# Designing a minibinder for a bacterial DUF402 domain-containing protein

Target sequence: MDLQTIIEKKHFLDGTLIEYNCTLVHIEEKLGILKYIVEKPYNISGLILPKGTVTYGFYWTDRRYTLYRWYYRGKNIGNYFNIADRIKLEDNEFHWRDLILDVLVKFDHTPQILDEDELPENIDEELRKYIDQSIDDIMTNFMEILAETDLLI

Starting binder: QRSLRDLLEDARRALERLQRAMDDSESSDDELDDALDDVFDAVFEAMRMAIGDASEEEREELAEMYQQFHDYVEEYQARQ

All structures and binding changes here are a computer model's predictions, not measurements.

## E45R + E74K

Q: How does the starting binder respond to E45R + E74K?

A: The mutant ranks worse. Binder Glu45 has no steady target contact, and Glu74 only grazes target Asn43. With both charges reversed, the binder cannot be placed reliably, so contacts offer no explanation.

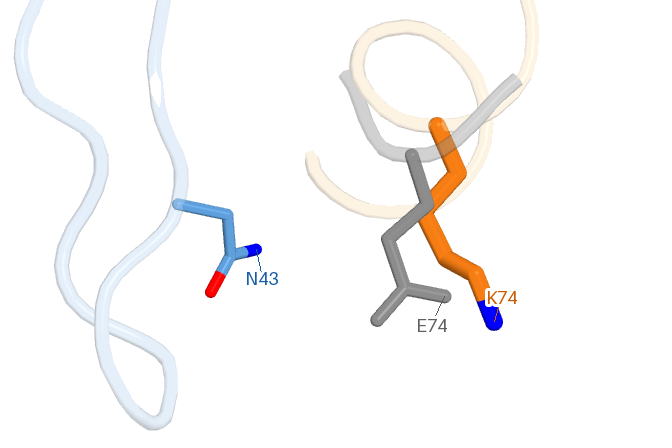
E74K near target Asn43, with the old side chain gray, the new one orange and target residues blue. In every panel, a dashed line is a polar contact in that particular model; the text goes by what most predictions agree on, which may be fewer bonds.

## Y66N + Y76F

Q: What does Y66N + Y76F do in helix 3?

A: It ranks level with the start, which is retained. Binder Tyr66 hydrogen-bonds to the backbone of target Gly46 and Ile48, whereas the shorter Asn66 hardly reaches Gly46. Binder Phe76 preserves the tyrosine's packing against target Pro41. New contacts elsewhere may offset the losses.

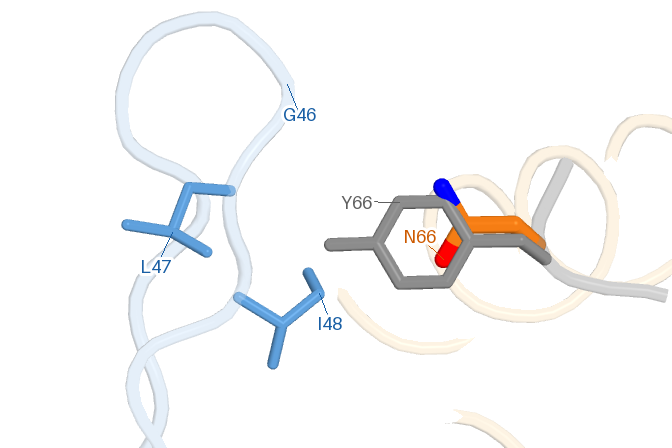
Y66N beside target Gly46, Leu47 and Ile48.

## D33L + F40L

Q: How does D33L + F40L fare in helix 2?

A: It is predicted to impair binding and yields no dependable pose. The swaps remove binder Asp33's salt bridge to target Lys51 and the Phe40 ring that nestles against target Ile48, Pro50, Tyr72 and Ile77. Either loss could be responsible.

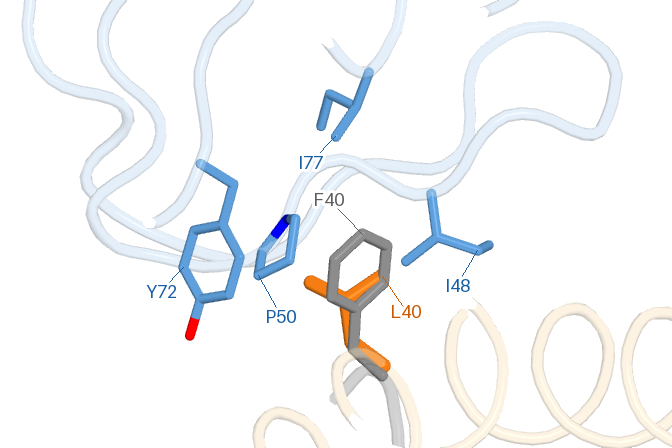
F40L laid onto the earlier design's pose, with target Ile48, Pro50, Tyr72 and Ile77.

## Y76F

Q: What happens with Y76F alone?

A: It comes out behind the start in the prediction. Binder Tyr76 rests on target Pro41, and without its hydroxyl the binder's placement becomes uncertain. The contacts do not explain why the same swap is tolerated alongside Y66N.

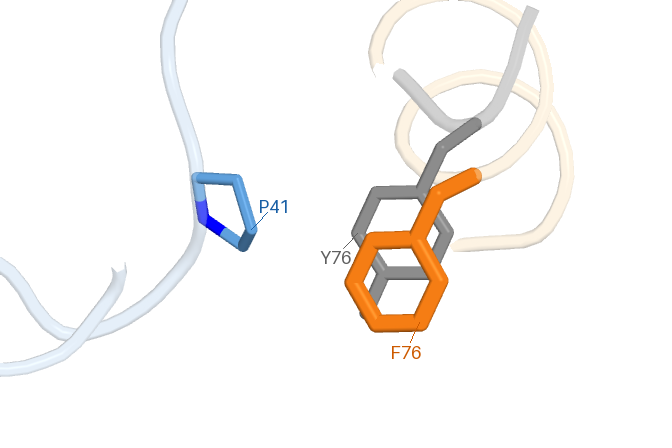
Y76F next to target Pro41.

## D37G

Q: What is the effect of D37G in helix 2?

A: It ranks better and becomes the best design so far. Binder Asp37's hydrogen bond to target Tyr72 and salt bridge to Arg73 disappear, but binder Asp38 now pairs with that arginine. Binder Asp33 and Arg48 also gain packing against target Lys51 and Phe107, respectively. Removing the side chain may let the helix settle differently.

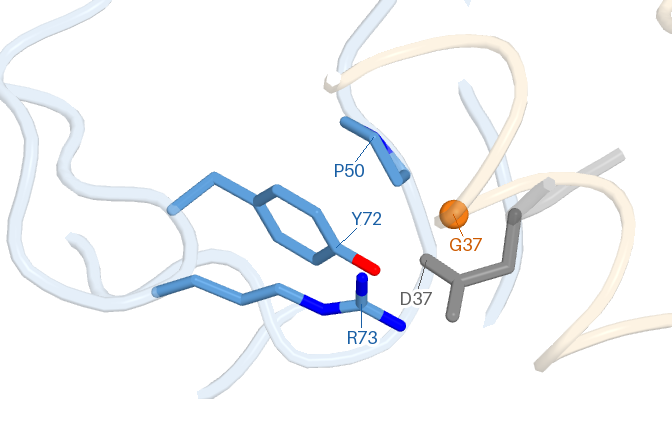
D37G with target Pro50, Tyr72 and Arg73.

## F44I + E45G + H70L

Q: With Gly37 now in the binder, how does F44I + E45G + H70L compare?

A: It underperforms in silico. Binder Phe44 spans target Lys75, Ile77 and Phe107, while isoleucine reaches only Phe107. E45G removes a salt bridge that this background makes with target Lys75, and H70L trades a hydrogen bond to target Asn43 for packing against Ile48. No single swap can be blamed from this mutant.

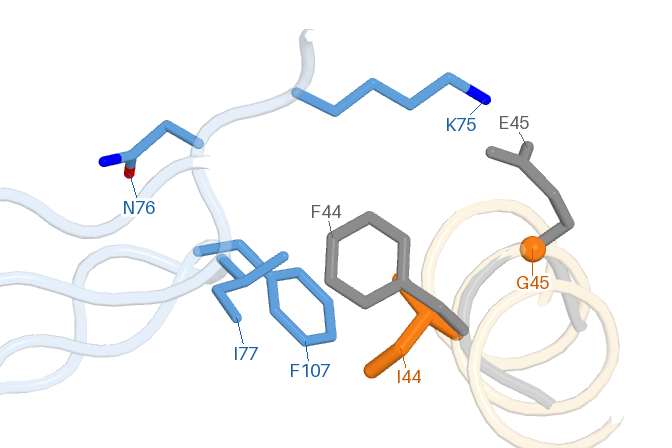
F44I + E45G with target Lys75, Asn76, Ile77 and Phe107.

## F44H

Q: What does exchanging rings through F44H do?

A: The swap is computed to be unfavorable. Like isoleucine, histidine keeps contact with target Phe107 but loses Lys75 and Ile77. This suggests that bridging the patch takes a large, nonpolar ring.

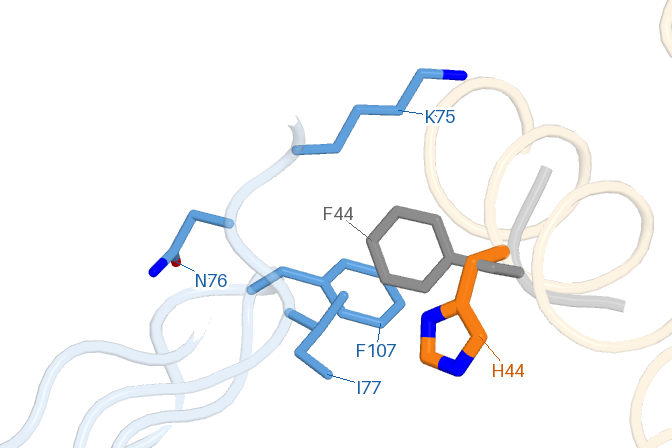
F44H facing target Lys75, Asn76, Ile77 and Phe107.

## D34S

Q: Where does D34S rank?

A: It roughly ties with the best design so far and is not kept. Aspartate and serine at this helix 2 position both merely brush target Arg73, so the charge seems dispensable.

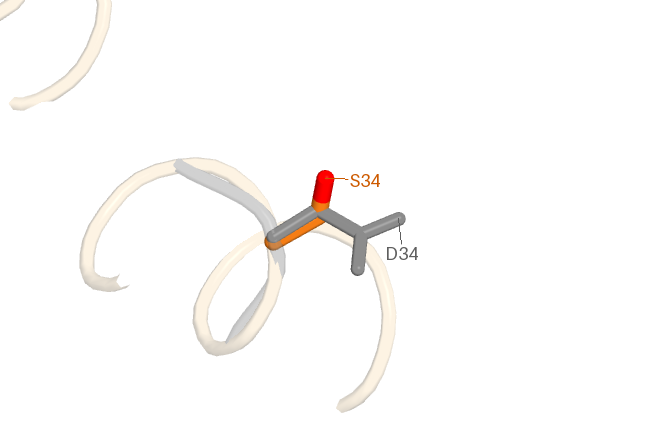
D34S, with no target residue close enough to draw.

## R48E

Q: What follows from the charge reversal R48E in helix 2?

A: The ranking is essentially unchanged, and the mutant is set aside. Binder Glu48 still lies against target Phe107 and gains a salt bridge to Lys75, but binder Glu45 loses its own bridge to that lysine. One pairing apparently replaces the other.

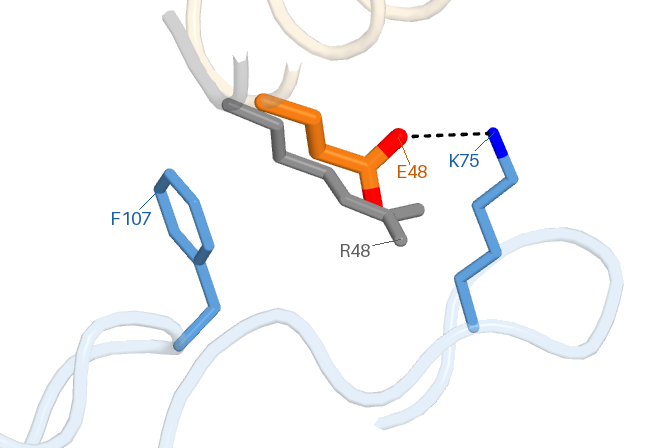
R48E near target Lys75 and Phe107.

## L8I + L36I

Q: How does the binder fare with L8I + L36I?

A: It ranks far better, and both swaps carry forward. Binder Leu36 scarcely reaches target Pro41, whereas Ile36, branched nearer the backbone, packs against it. Binder Phe40 regains target Ile48, and binder Asp30 pairs with target Lys51. Position 8, in helix 1, has no steady target contact either way, making L36I the likelier cause, though it is not tested alone.

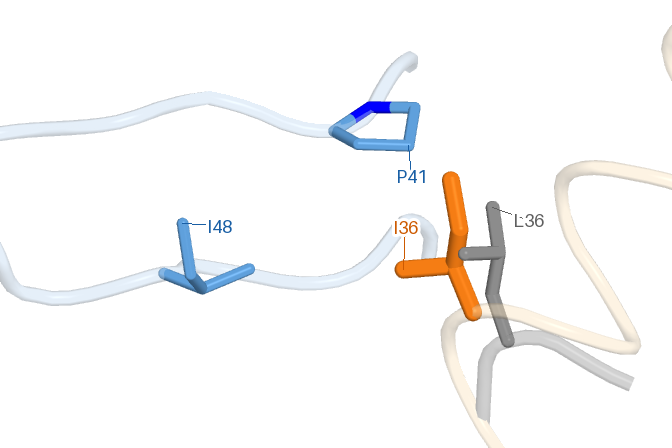
L36I beside target Pro41 and Ile48.

## F69Y + V73I

Q: What does F69Y + V73I do to this new background?

A: It comes out far behind in the prediction. Both helix 3 positions still touch target Ile48, but binder helix 2 loses contacts with target Lys51 and Pro41. The added bulk or hydroxyl may shift how the binder sits.

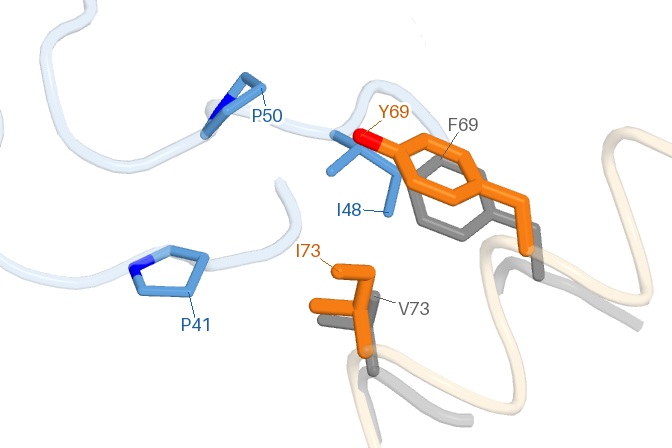
F69Y + V73I with target Pro41, Ile48 and Pro50.

## F69K + E74Q

Q: How does F69K + E74Q compare with the best design so far?

A: It ranks far worse, with no trustworthy pose. Binder Phe69 covers target Ile48, a nonpolar partner ill-suited to lysine's charge. That is a plausible cause, although changing binder Glu74, at the fringe of target Asn43, could contribute.

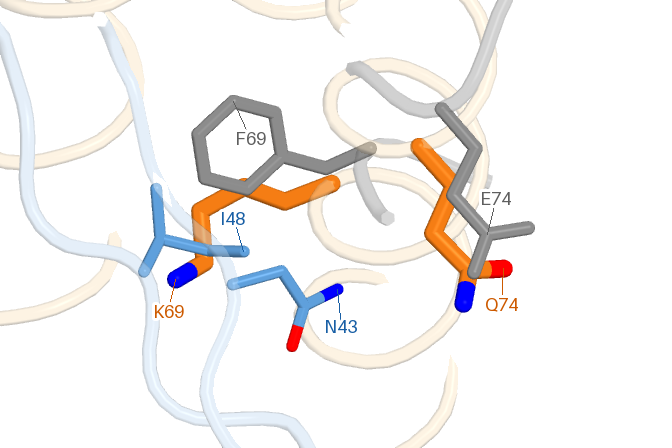
F69K + E74Q near target Asn43 and Ile48.

## G37W + H70Y

Q: What comes of G37W + H70Y?

A: The pair is predicted to impair binding severely, and the complex cannot be modelled confidently. Tryptophan may crowd target Pro50, Tyr72 and Arg73, which binder Gly37 just skirts. Tyrosine may also disrupt the hydrogen bond from binder position 70 to target Asn43.

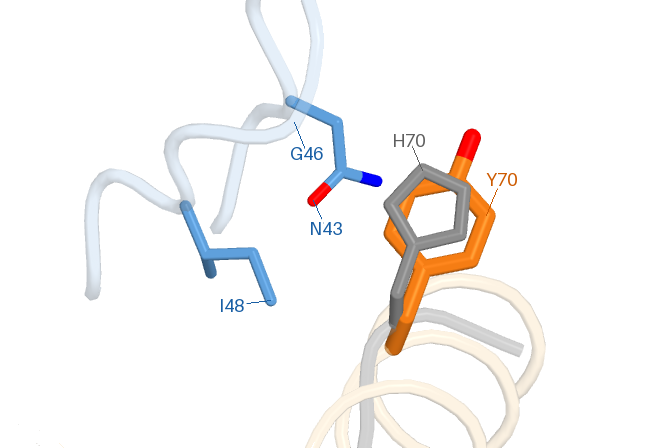
H70Y with target Asn43, Gly46 and Ile48.

## V43A

Q: What is the result of V43A in helix 2?

A: Predicted binding stays about the same, so the binder keeps Val43. Neither side chain makes steady contact with the target, which fits the outcome.

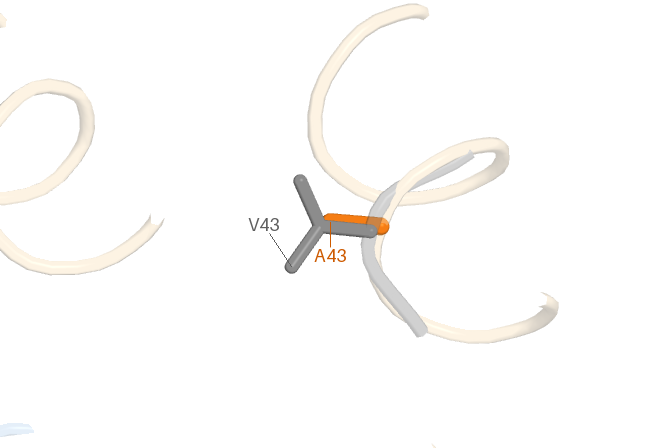
V43A, with no target residue near enough to show.

## F44H + Y66A

Q: How does F44H + Y66A perform?

A: The mutant underperforms in silico. Binder His44 again holds only target Phe107, while binder Ala66 cannot make the tyrosine's hydrogen bonds to the target backbone. Since F44H ranks worse by itself in an earlier background, the role of Y66A is unclear.

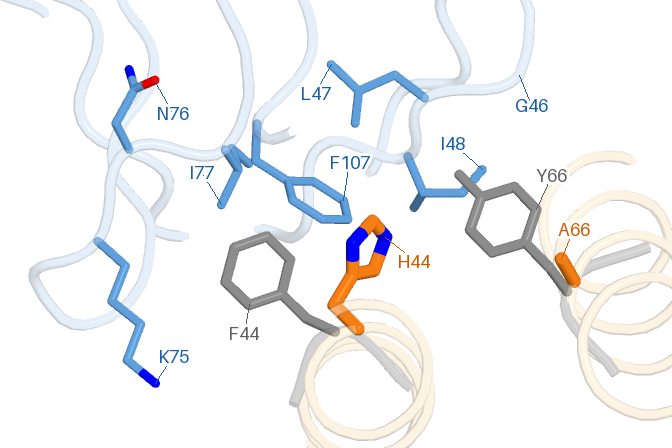
F44H + Y66A with target residues including Gly46, Ile48, Lys75, Ile77 and Phe107.

## I36W

Q: What does I36W do in helix 2?

A: It is computed to be strongly unfavorable, and no reliable pose emerges. Binder Ile36 fits against target Pro41, where tryptophan's double ring is probably too large.

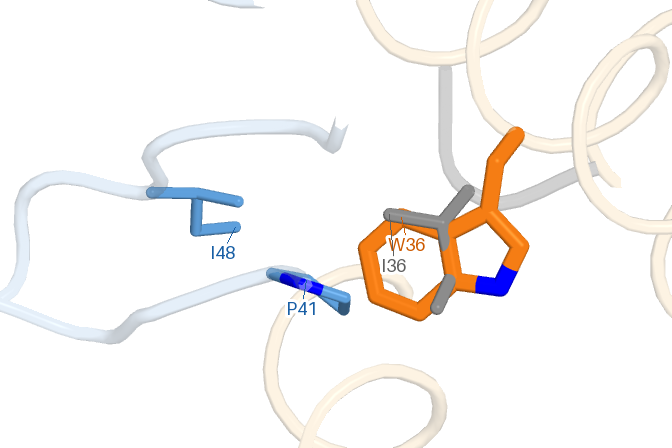
I36W next to target Pro41 and Ile48.

## R48E + S55T + H70V

Q: Where does R48E + S55T + H70V stand?

A: It comes out ahead in the prediction, and all three swaps are kept. Binder Glu48 takes over from Glu45 in pairing with target Lys75. Binder Val70 gives up histidine's hydrogen bond to target Asn43 for nonpolar contact with Ile48, while Thr55, in a binder loop, has no steady target contact. Binder Asp33 also gains a salt bridge to target Lys40. R48E alone is neutral in an earlier background, so the gain may come from the other swaps or their combination.

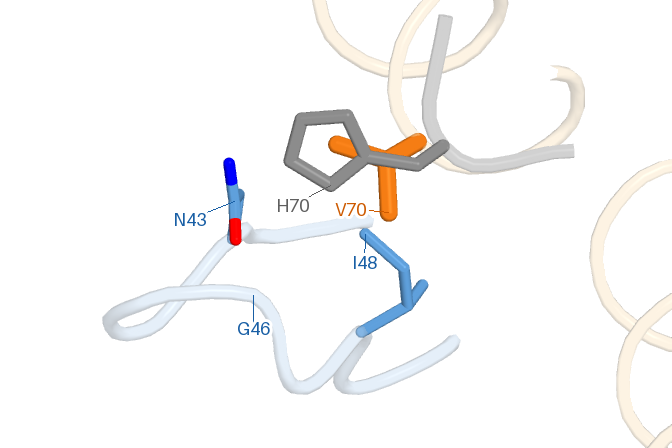
H70V beside target Asn43, Gly46 and Ile48.

## D37G + L8I + L36I + R48E + S55T + H70V

The best design overall carries these six swaps and ranks far better than the start, with a confidently predicted interface.

Final binder: QRSLRDLIEDARRALERLQRAMDDSESSDDELDDAIGDVFDAVFEAMEMAIGDATEEEREELAEMYQQFVDYVEEYQARQ

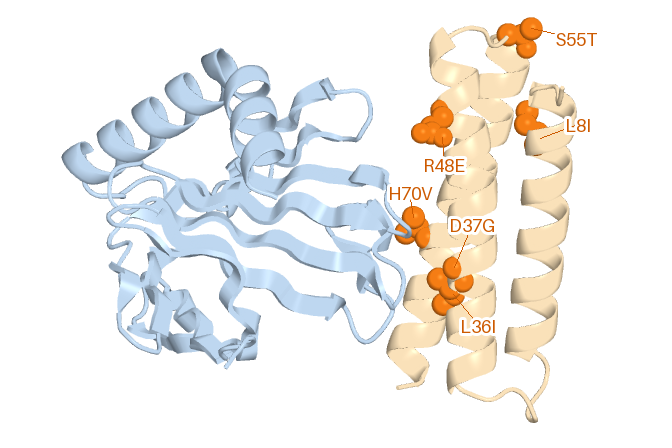
The final complex, with the target pale blue, the binder pale orange and side chains that differ from the start as orange spheres.

The predictions favor a nonpolar center on binder helices 2 and 3. Phe40 sits among target Ile48, Pro50, Tyr72 and Ile77, and Phe44 spans target Lys75, Ile77 and Phe107. Binder Met47 and Ile51 also meet that phenylalanine. Binder Phe69 and the compact Val70 and Val73 cover target Ile48, while binder Ile36 and Tyr76 rest on target Pro41.

Around this center, the favored design sets acids against the target's basic residues: binder Asp29, Asp30 and Asp33 by target Lys40 and Lys51, Asp41 by target Arg73, and Glu48 by target Lys75. Not every polar contact appears necessary, since glycine outranks aspartate at binder position 37.

On the binder, the predictions argue against a smaller or more polar residue at 44, great bulk at 36, and removing the Tyr76 hydroxyl on its own. Combined swaps also suggest, less certainly, avoiding bulk at 37, a smaller side chain at 40, and added polarity or size at 69 and 73.